A nanobody against the N-terminal domain of a cyanobacterial disulfide bond isomerase

The target was a 99-residue protein from Cyanophyceae, annotated as the N-terminus of a disulfide bond isomerase.

Target sequence: MNTKVLSIELTEVTGLFKVMVSIGENCHEFTMTAETDKMGDRQVHLINGDEKFWELFKFNQHLAQGLYNLTAKAYNGEAIEVPQDIGQFYADLPRNLVS

The binder was a nanobody of 112 residues, numbered here sequentially along its chain.

Starting sequence: EVQLVESGGGLVQAGGSLRLSCVASGITLEEHTMAWYRQPPGNERDWVATIQGDVIAYADSVKGRFTVSRDNAKNTLYLQMNSLEPEDTATYYCWDLNSQIWGQGTLVTVSS

In silico complex, binder last:
């Protein structure tokens, strides 16, 4: 099933985003968080999603990574083009699908 | 040829710590999306953490206990595992999303 990011919207809470995606014909809304952390001397972004995000994407990490990257861009104030195709959703993938 | 070689696994007591390494060849780690997965005995592989550039994500079950880092000069990915629990017992794998290549894995056993 084709997966598109429809929107990533700022909320009034810094680092909290309202995200809407389509998976096939169905729309889904969830939240994602971004925060700043350190890796040695480098500044990094920690990105996570709420329970709904995990239910949708825990077995489709190729899509989850696209959402992490876009959320980090939004957190940095970078422009994001939406709607954006982020790949194919596989409803019945096994937990070791990434091989 | 892309190769990923994990090391640093072993037997550790609950509450202890381990640091896993993944040495890469044939790719530049900083340019790729790299991940840690684990496979508990008798179970499927579970996602642990992902790093791309300066963007890091963790599974909820390990957030706050595990830390991913990268040494670009050594082309090595690390997983620092603290406050280990018996549920963390698994074979840990390094994975390159871009090449779809897995390492051979390193076994971590956490005893109570």
């Amino acid at each position: 099933m084709n997966t598109k990011v429809l929107s990533i919207e700022l909320t009034e809470v810094t680092g909290l985003f309202k995200v809407m995606v389509s998976i096939g014909e169905n729309c889904h809304e969830f939240t994602m968080t971004a925060e700043t952390d350190k890796m040695g001397d480098r500044q990094v972004h920690l990105i996570n999603g709420d329970e709904k995000f995990w239910e949708l994407f825990k077995f489709n990490q190729h899509l989850a990574q696209g959402l992490y990257n876009l959320t980090a861009k939004a957190y940095n104030g970078e422009a994001i083009e939406v709607p954006q195709d982020i790949g194919q959703f596989y409803a019945d993938l096994p937990r070791n699908l990434v091989s | 040829e892309v190769q990923l070689v994990e090391s640093g696994g072993g037997l550790v007591q609950a509450g202890g710590s381990l640091r896993l390494s993944c040495v890469a060849s044939g790719i530049t780690l900083e340019e790729h999306t790299m991940a840690w997965y684990r496979q508990p005995p008798g179970n499927e592989r579970d996602w642990v953490a992902t790093i791309q550039g300066d963007v890091i994500a963790y599974a909820d079950s390990v957030k706050g206990r595990f830390t991913v880092s990268r040494d670009n000069a050594k082309n090595t990915l690390y997983l620092q595992m603290n406050s280990l629990e018996p549920e963390d017992t698994a074979t840990y794998y390094c994975w390159d999303l871009n090449s779809q290549i897995w390492g051979q894995g390193t076994l971590v056993t956490v005893s109570s």

The site on the target combined a strand surface, including Glu35, Met39 and Arg42 through Asn48, with a helical surface bearing Trp54, Gln61, His62, Gln65, Tyr68, Asn69 and Ala72. The nanobody's CDR2 lay across both, flanked by CDR1 and framework residues. All structures and binding effects here were computed, and none was measured. Each trial was compared with the incumbent, the best design up to that point.

The first trial changed Ile56 to Gln in CDR2, and predicted affinity fell. The isoleucine had packed against the target's Val44 and Leu46 while its backbone hydrogen-bonded to His45 and Ile47, as paired strands do. The variant could not be placed with confidence. A polar amide probably made a poor partner for those two aliphatic side chains.

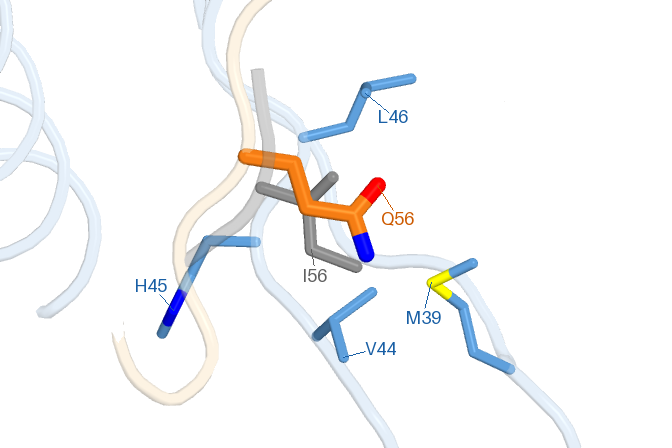
Ile56 to Gln near the target's Val44, His45 and Leu46, with the old side chain gray, the new one orange and target residues blue. Each close-up shows one of several predicted models, with close polar atoms joined by dashes; the text goes by what most predictions agree on, which may be fewer bonds.

Trial 2 combined Thr33 to Ile, Thr50 to Leu and Asp54 to Phe, and was predicted to be damaging. Thr33 in CDR1 had rested on the target's Gln65, Thr50 had grazed it, and Asp54 had formed a salt bridge with the target's Arg42. No reliable pose emerged. Phenylalanine cannot supply that charge, but the three hydrophobic replacements could not be judged separately.

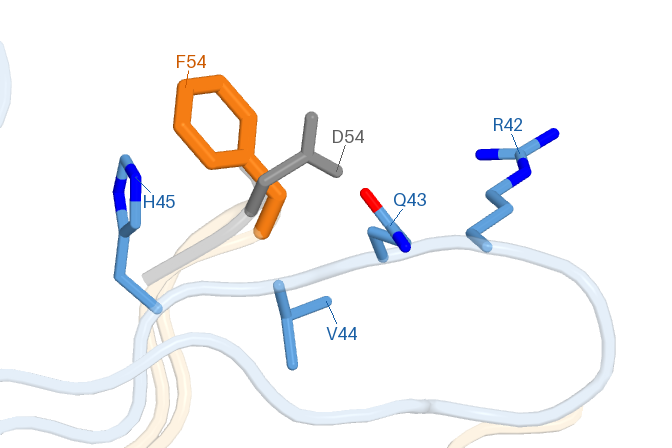
Asp54 to Phe beside the target's Arg42, Gln43, Val44 and His45.

Thr33 to Ser, in trial 3, was predicted to strengthen binding, and the variant became the incumbent. Serine keeps the hydroxyl and drops a methyl group. It packed on the target's Gln65 just as threonine had, so the contacts did not explain the gain.

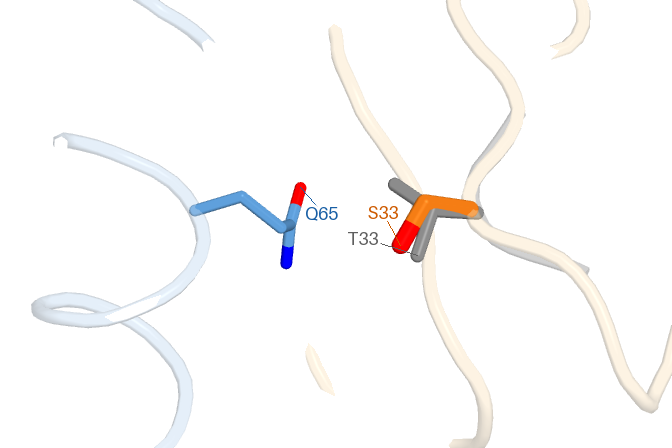
Thr33 to Ser next to the target's Gln65.

Trial 4 made Ser33 to Ala, Gln52 to His and Gln100 to Arg, a set predicted to be tolerated, with no clear change. Ala33 still touched the target's Gln65. Gln52 had hydrogen-bonded to both Gln65 and Asn69 of the target; histidine kept the Asn69 bond and only packed on Gln65. CDR3 position 100 made no lasting contact in either form. Framework Glu44 gained a salt bridge to the target's Arg95, while the binder's Leu97 left the target's His62. Gains and losses may have cancelled, and the incumbent stayed.

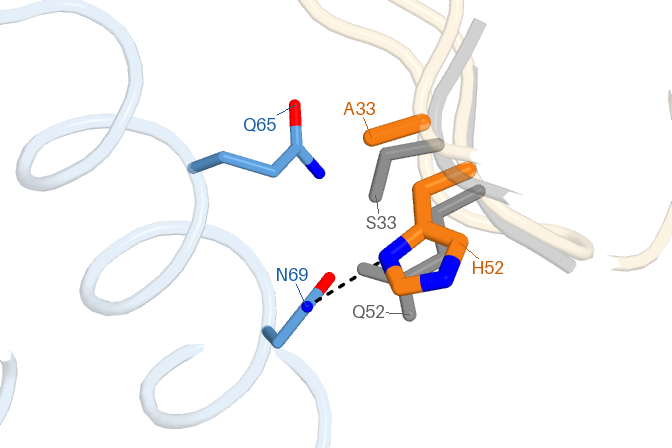
Gln52 to His and Ser33 to Ala with the target's Gln65 and Asn69.

With Thr50 to Pro in trial 5, the modelled interface deteriorated. Threonine had only brushed the target's Gln65, yet the variant had no dependable pose. Proline removes a backbone NH and restricts the chain, so it may have distorted the strand leading into CDR2.

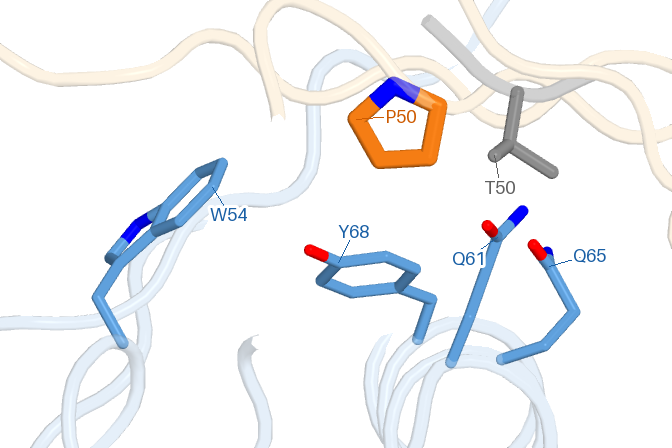
Thr50 to Pro near the target's Trp54, Gln61, Gln65 and Tyr68.

Trial 6, Asp54 to Asn, was computed to be unfavorable. Besides its salt bridge to the target's Arg42, the aspartate had packed on Val44 and made a backbone hydrogen bond with His45. Asparagine is nearly the same shape but neutral, so the loss of a credible pose suggested that the charge itself mattered.

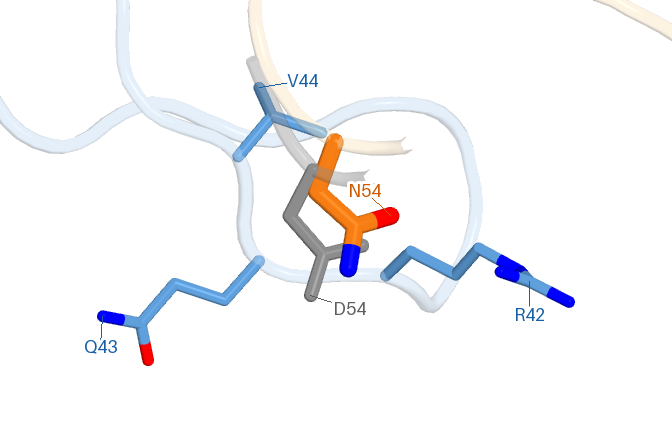
Asp54 to Asn beside the target's Arg42, Gln43 and Val44.

Trial 7 brought together Ser33 to Val, Thr50 to Gln and Leu97 to His, and predicted affinity rose sharply. Val33 kept the packing on the target's Gln65. Where threonine had hardly reached the target, the longer Gln50 hydrogen-bonded to Gln65 and to the backbone of Gln61. In CDR3, Leu97 had lain on the target's His62 and Gln65, whereas His97 lay on Gln61 and His62. The binder's Gln52 gave up its bond to Gln65 but still packed there. The new hydrogen bonds were a plausible source of the gain, although no mutation was isolated. All three were carried forward in the new incumbent.

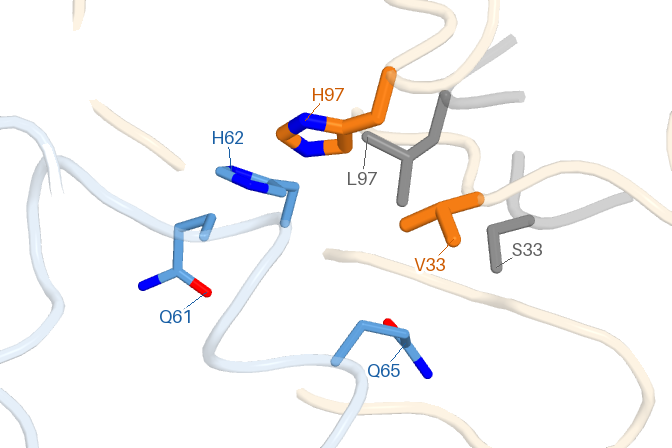
Leu97 to His and Ser33 to Val with the target's Gln61, His62 and Gln65.

Gln52 to Asn, in trial 8, was predicted to weaken binding greatly. Glutamine had packed on the target's Gln65 and hydrogen-bonded to Asn69; one methylene shorter, asparagine scarcely reached Asn69. The binder's Gln50 also lost both hydrogen bonds, packing instead on the target's Gln65 and Tyr68, and framework Asp60 lost its bond to the target's Asn48. Reach at position 52 seemed to support the wider polar network.

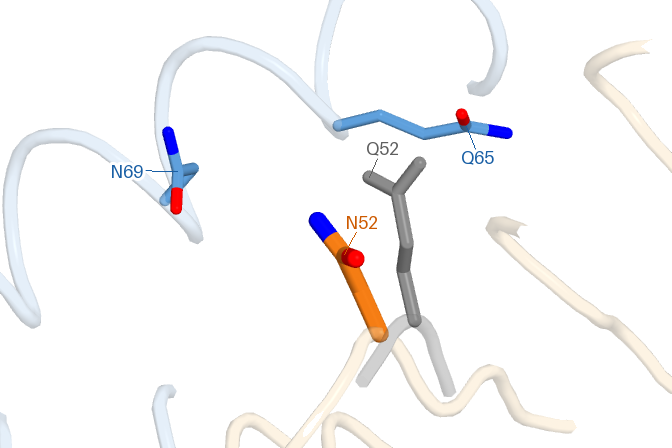
Gln52 to Asn facing the target's Gln65 and Asn69.

In trial 9, Gln52 to Phe, Val55 to Ile and Ala57 to Leu together were computed to be highly unfavorable. Val55 had packed on the target's Tyr68 and Ala72, and Ala57 on Tyr68. The binder's position became uncertain. Added bulk may have crowded the helix, and phenylalanine could not have kept the hydrogen bond to the target's Asn69.

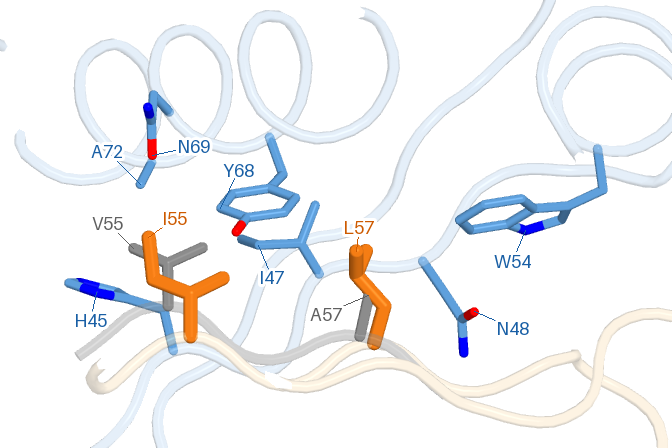
Val55 to Ile and Ala57 to Leu among target residues including Ile47, Trp54, Tyr68 and Ala72.

Predicted affinity fell steeply with Ile51 to Tyr in trial 10. This CDR2 isoleucine had made a nonpolar contact with the target's Met39, and the variant yielded no trustworthy complex. A large, rigid ring with a polar tip probably did not fit the same space.

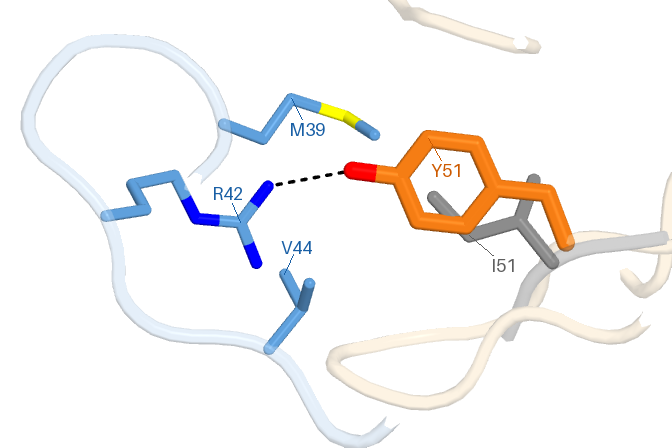
Ile51 to Tyr near the target's Met39, Arg42 and Val44.

Trial 11 joined Val33 to Ala, Gln50 to Thr and Asp54 to Asn, and was predicted to be very damaging. The original residues had packed on the target's Gln65, hydrogen-bonded to Gln61 and Gln65, and paired with Arg42, respectively. No pose was well supported. Asn54 had already been unfavorable alone, so the cost of the other two remained unknown.

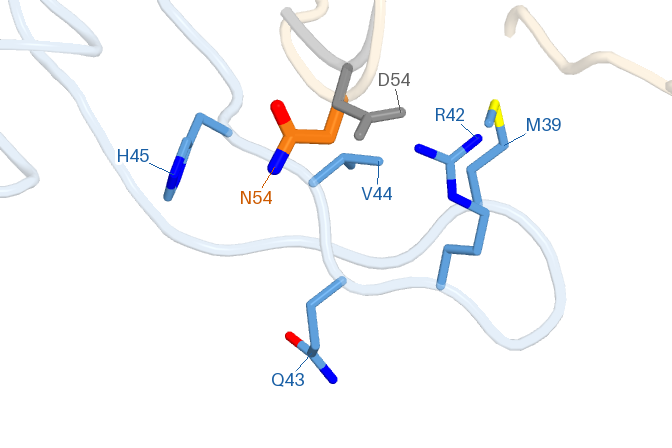
Asp54 to Asn with the target's Met39 and Arg42 through His45.

Val55 to Ile, Ala57 to Met and Tyr58 to Trp made up trial 12, and the modelled interface deteriorated badly. Val55 and Ala57 had both rested on the target's Tyr68, while Tyr58 had only skimmed Leu46, Ile47 and Asn48. All three side chains grew, and the model no longer settled on a pose, which again suggested crowding.

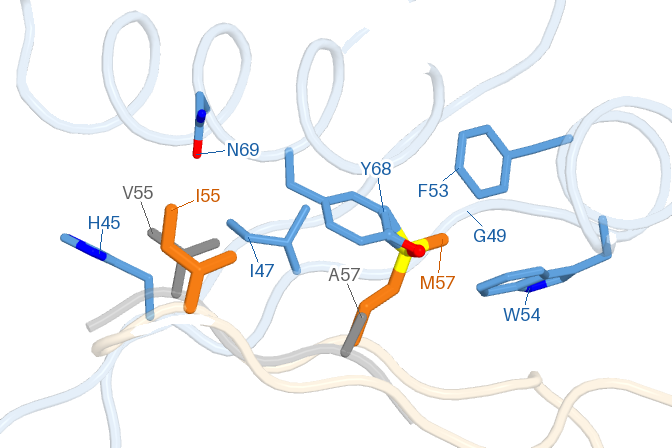
Val55 to Ile and Ala57 to Met among target residues including Ile47, Phe53, Trp54 and Tyr68.

Trial 13, Gln50 to Trp, was predicted to weaken binding severely. The slender amide had bonded to the target's Gln65 and the backbone of Gln61; the tryptophan variant lacked a convincing placement. An indole was probably too bulky here and unable to reproduce both bonds.

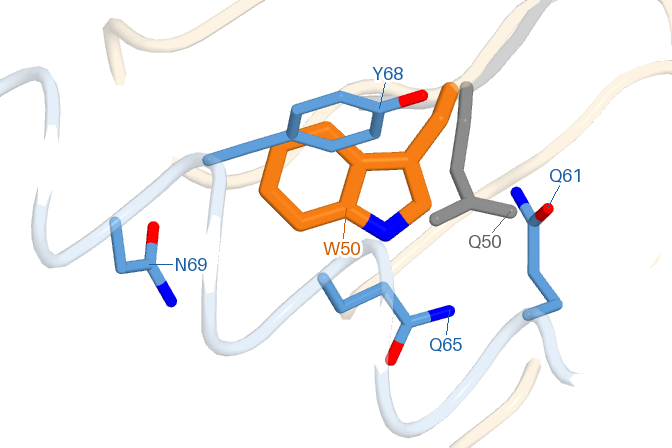
Gln50 to Trp near the target's Gln61, Gln65, Tyr68 and Asn69.

Trial 14 applied Gln50 to Thr, Val55 to Ile and His97 to Leu, and predicted affinity fell a long way. Thr50 hydrogen-bonded to the target's Gln61 and packed on Tyr68, but lacked the bond to Gln65. Leu97 kept the target's His62 and lost Gln61. Ile55 added the target's Ile47 and Asn69 to valine's contacts, and the binder's Arg45 and Tyr58 gained packing on the target's Leu97 and Leu46, respectively. The extra packing did not rescue the design. With Val33 still present, the result hinted that Gln50 or His97 mattered, though Ile55 could also have been at fault.

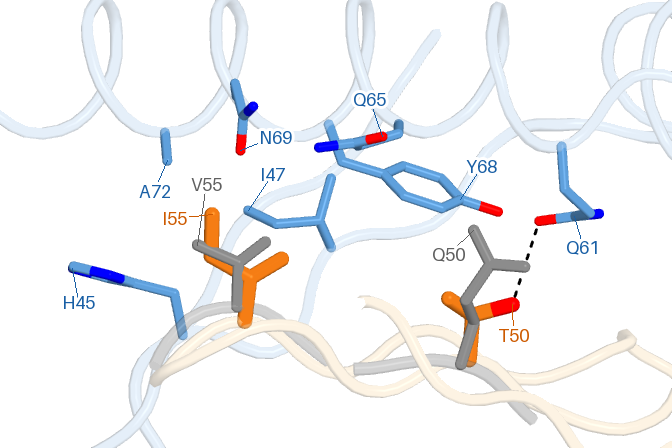
Val55 to Ile and Gln50 to Thr with target residues including Ile47, Gln61, Gln65 and Tyr68.

Ile51 to Leu, Asp54 to Phe and Ile56 to Pro, in trial 15, were computed to be strongly unfavorable. These positions had held the target's Met39, Arg42 and Val44 through Ile47, and no secure pose remained. Phenylalanine removed the charge, and proline lacks the backbone NH used in strand pairing; either might have been enough.

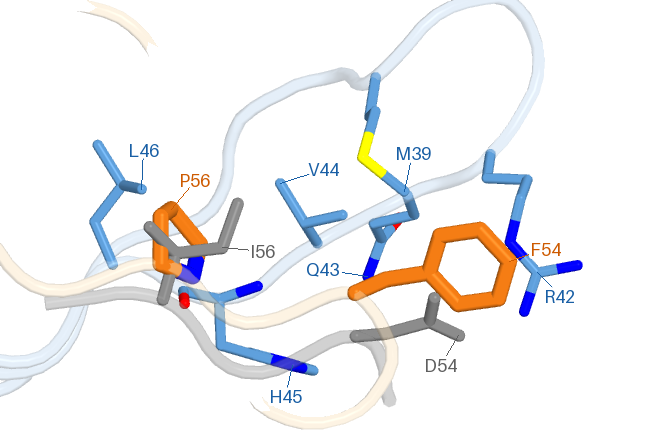
Asp54 to Phe and Ile56 to Pro, laid onto the earlier design's pose, beside the target's Met39 and Arg42 through Leu46.

For trial 16 the mutations were Gln52 to Asn, Val55 to Ile and Tyr58 to Val, and the modelled interface deteriorated markedly. Asn52 lost the bond to the target's Asn69 and merely grazed Gln65. Ile55 added packing on Asn69, and Val58 remained as peripheral as tyrosine. The binder's Gln50 gained packing on the target's Tyr68, but both it and His97 lost their contacts with Gln61, and framework Lys63 lost its salt bridge to the target's Glu35. This echoed the disruption seen with Asn52 alone.

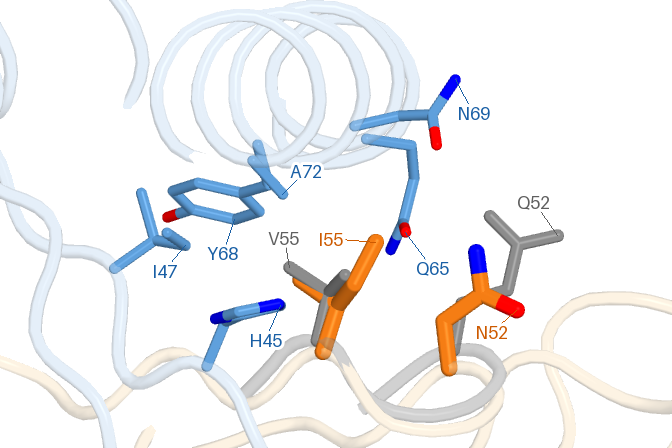
Val55 to Ile and Gln52 to Asn with target residues including Gln65, Tyr68, Asn69 and Ala72.

Trial 17 changed Gln52 to Leu, Val55 to Asn and Ile56 to Leu, a combination predicted to be severely damaging. The complex could not be modelled reliably. Leucine offered no hydrogen bond to the target's Asn69, asparagine put a polar group where valine had met Tyr68 and Ala72, and Leu56 altered the shape presented to Val44 and Leu46. Their shares could not be separated.

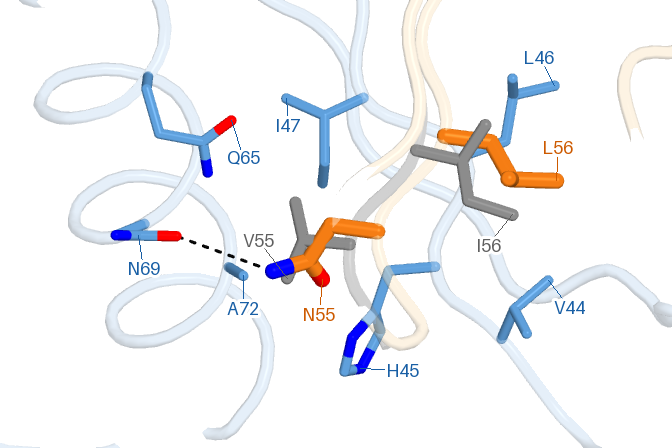
Val55 to Asn and Ile56 to Leu with target residues including Val44, Leu46, Asn69 and Ala72.

With Asp54 to Arg in trial 18, predicted affinity fell heavily. The pose shifted, and arginine packed on the target's Met39 instead of engaging Arg42, Val44 and His45. The binder's Ile51 and Arg70 both left Met39, and Arg70 moved away from the like-charged Arg42. Replacing an attraction to Arg42 with a repulsion probably drove the move.

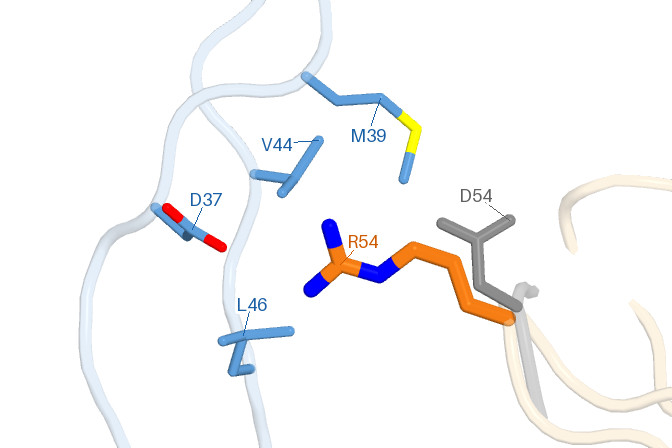
Asp54 to Arg, with the old binder laid onto the new pose, near the target's Asp37, Met39, Val44 and Leu46.

The best design came from trial 7, and differed from the start by Thr33 to Val, Thr50 to Gln and Leu97 to His. Its modelled interface was confident, and its predicted binding was far better than at the outset.

Final sequence: EVQLVESGGGLVQAGGSLRLSCVASGITLEEHVMAWYRQPPGNERDWVAQIQGDVIAYADSVKGRFTVSRDNAKNTLYLQMNSLEPEDTATYYCWDHNSQIWGQGTLVTVSS

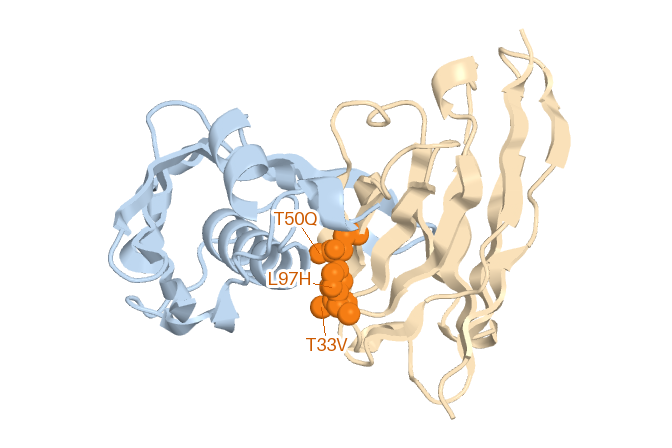
The final complex, with the target pale blue, the binder pale orange and side chains that differ from the start as orange spheres.

Against the target's strand, the predictions favored a binder with an acid at 54 for Arg42, which the binder's Glu30 also engaged, and aliphatic side chains at 51 and 56 for Met39, Val44 and Leu46, with the backbone free to pair. Against the helical surface they favored polar residues with reach: Gln50 for the target's Gln61 and Gln65, and Gln52 for Asn69, where histidine was tolerated alongside other mutations. Val33 and His97 accompanied Gln50, though their separate worth was unresolved. Compact Val55 and Ala57 sat on the target's Tyr68, and every variant enlarging them fared worse, always with other changes present. Framework Trp47, Asp60 and Lys63 completed the interface but went untested. The predictions argued against neutralizing or reversing the charge at 54, shortening 52 to asparagine, glutamine at 56, proline at 50, and large aromatics at 50 or 51.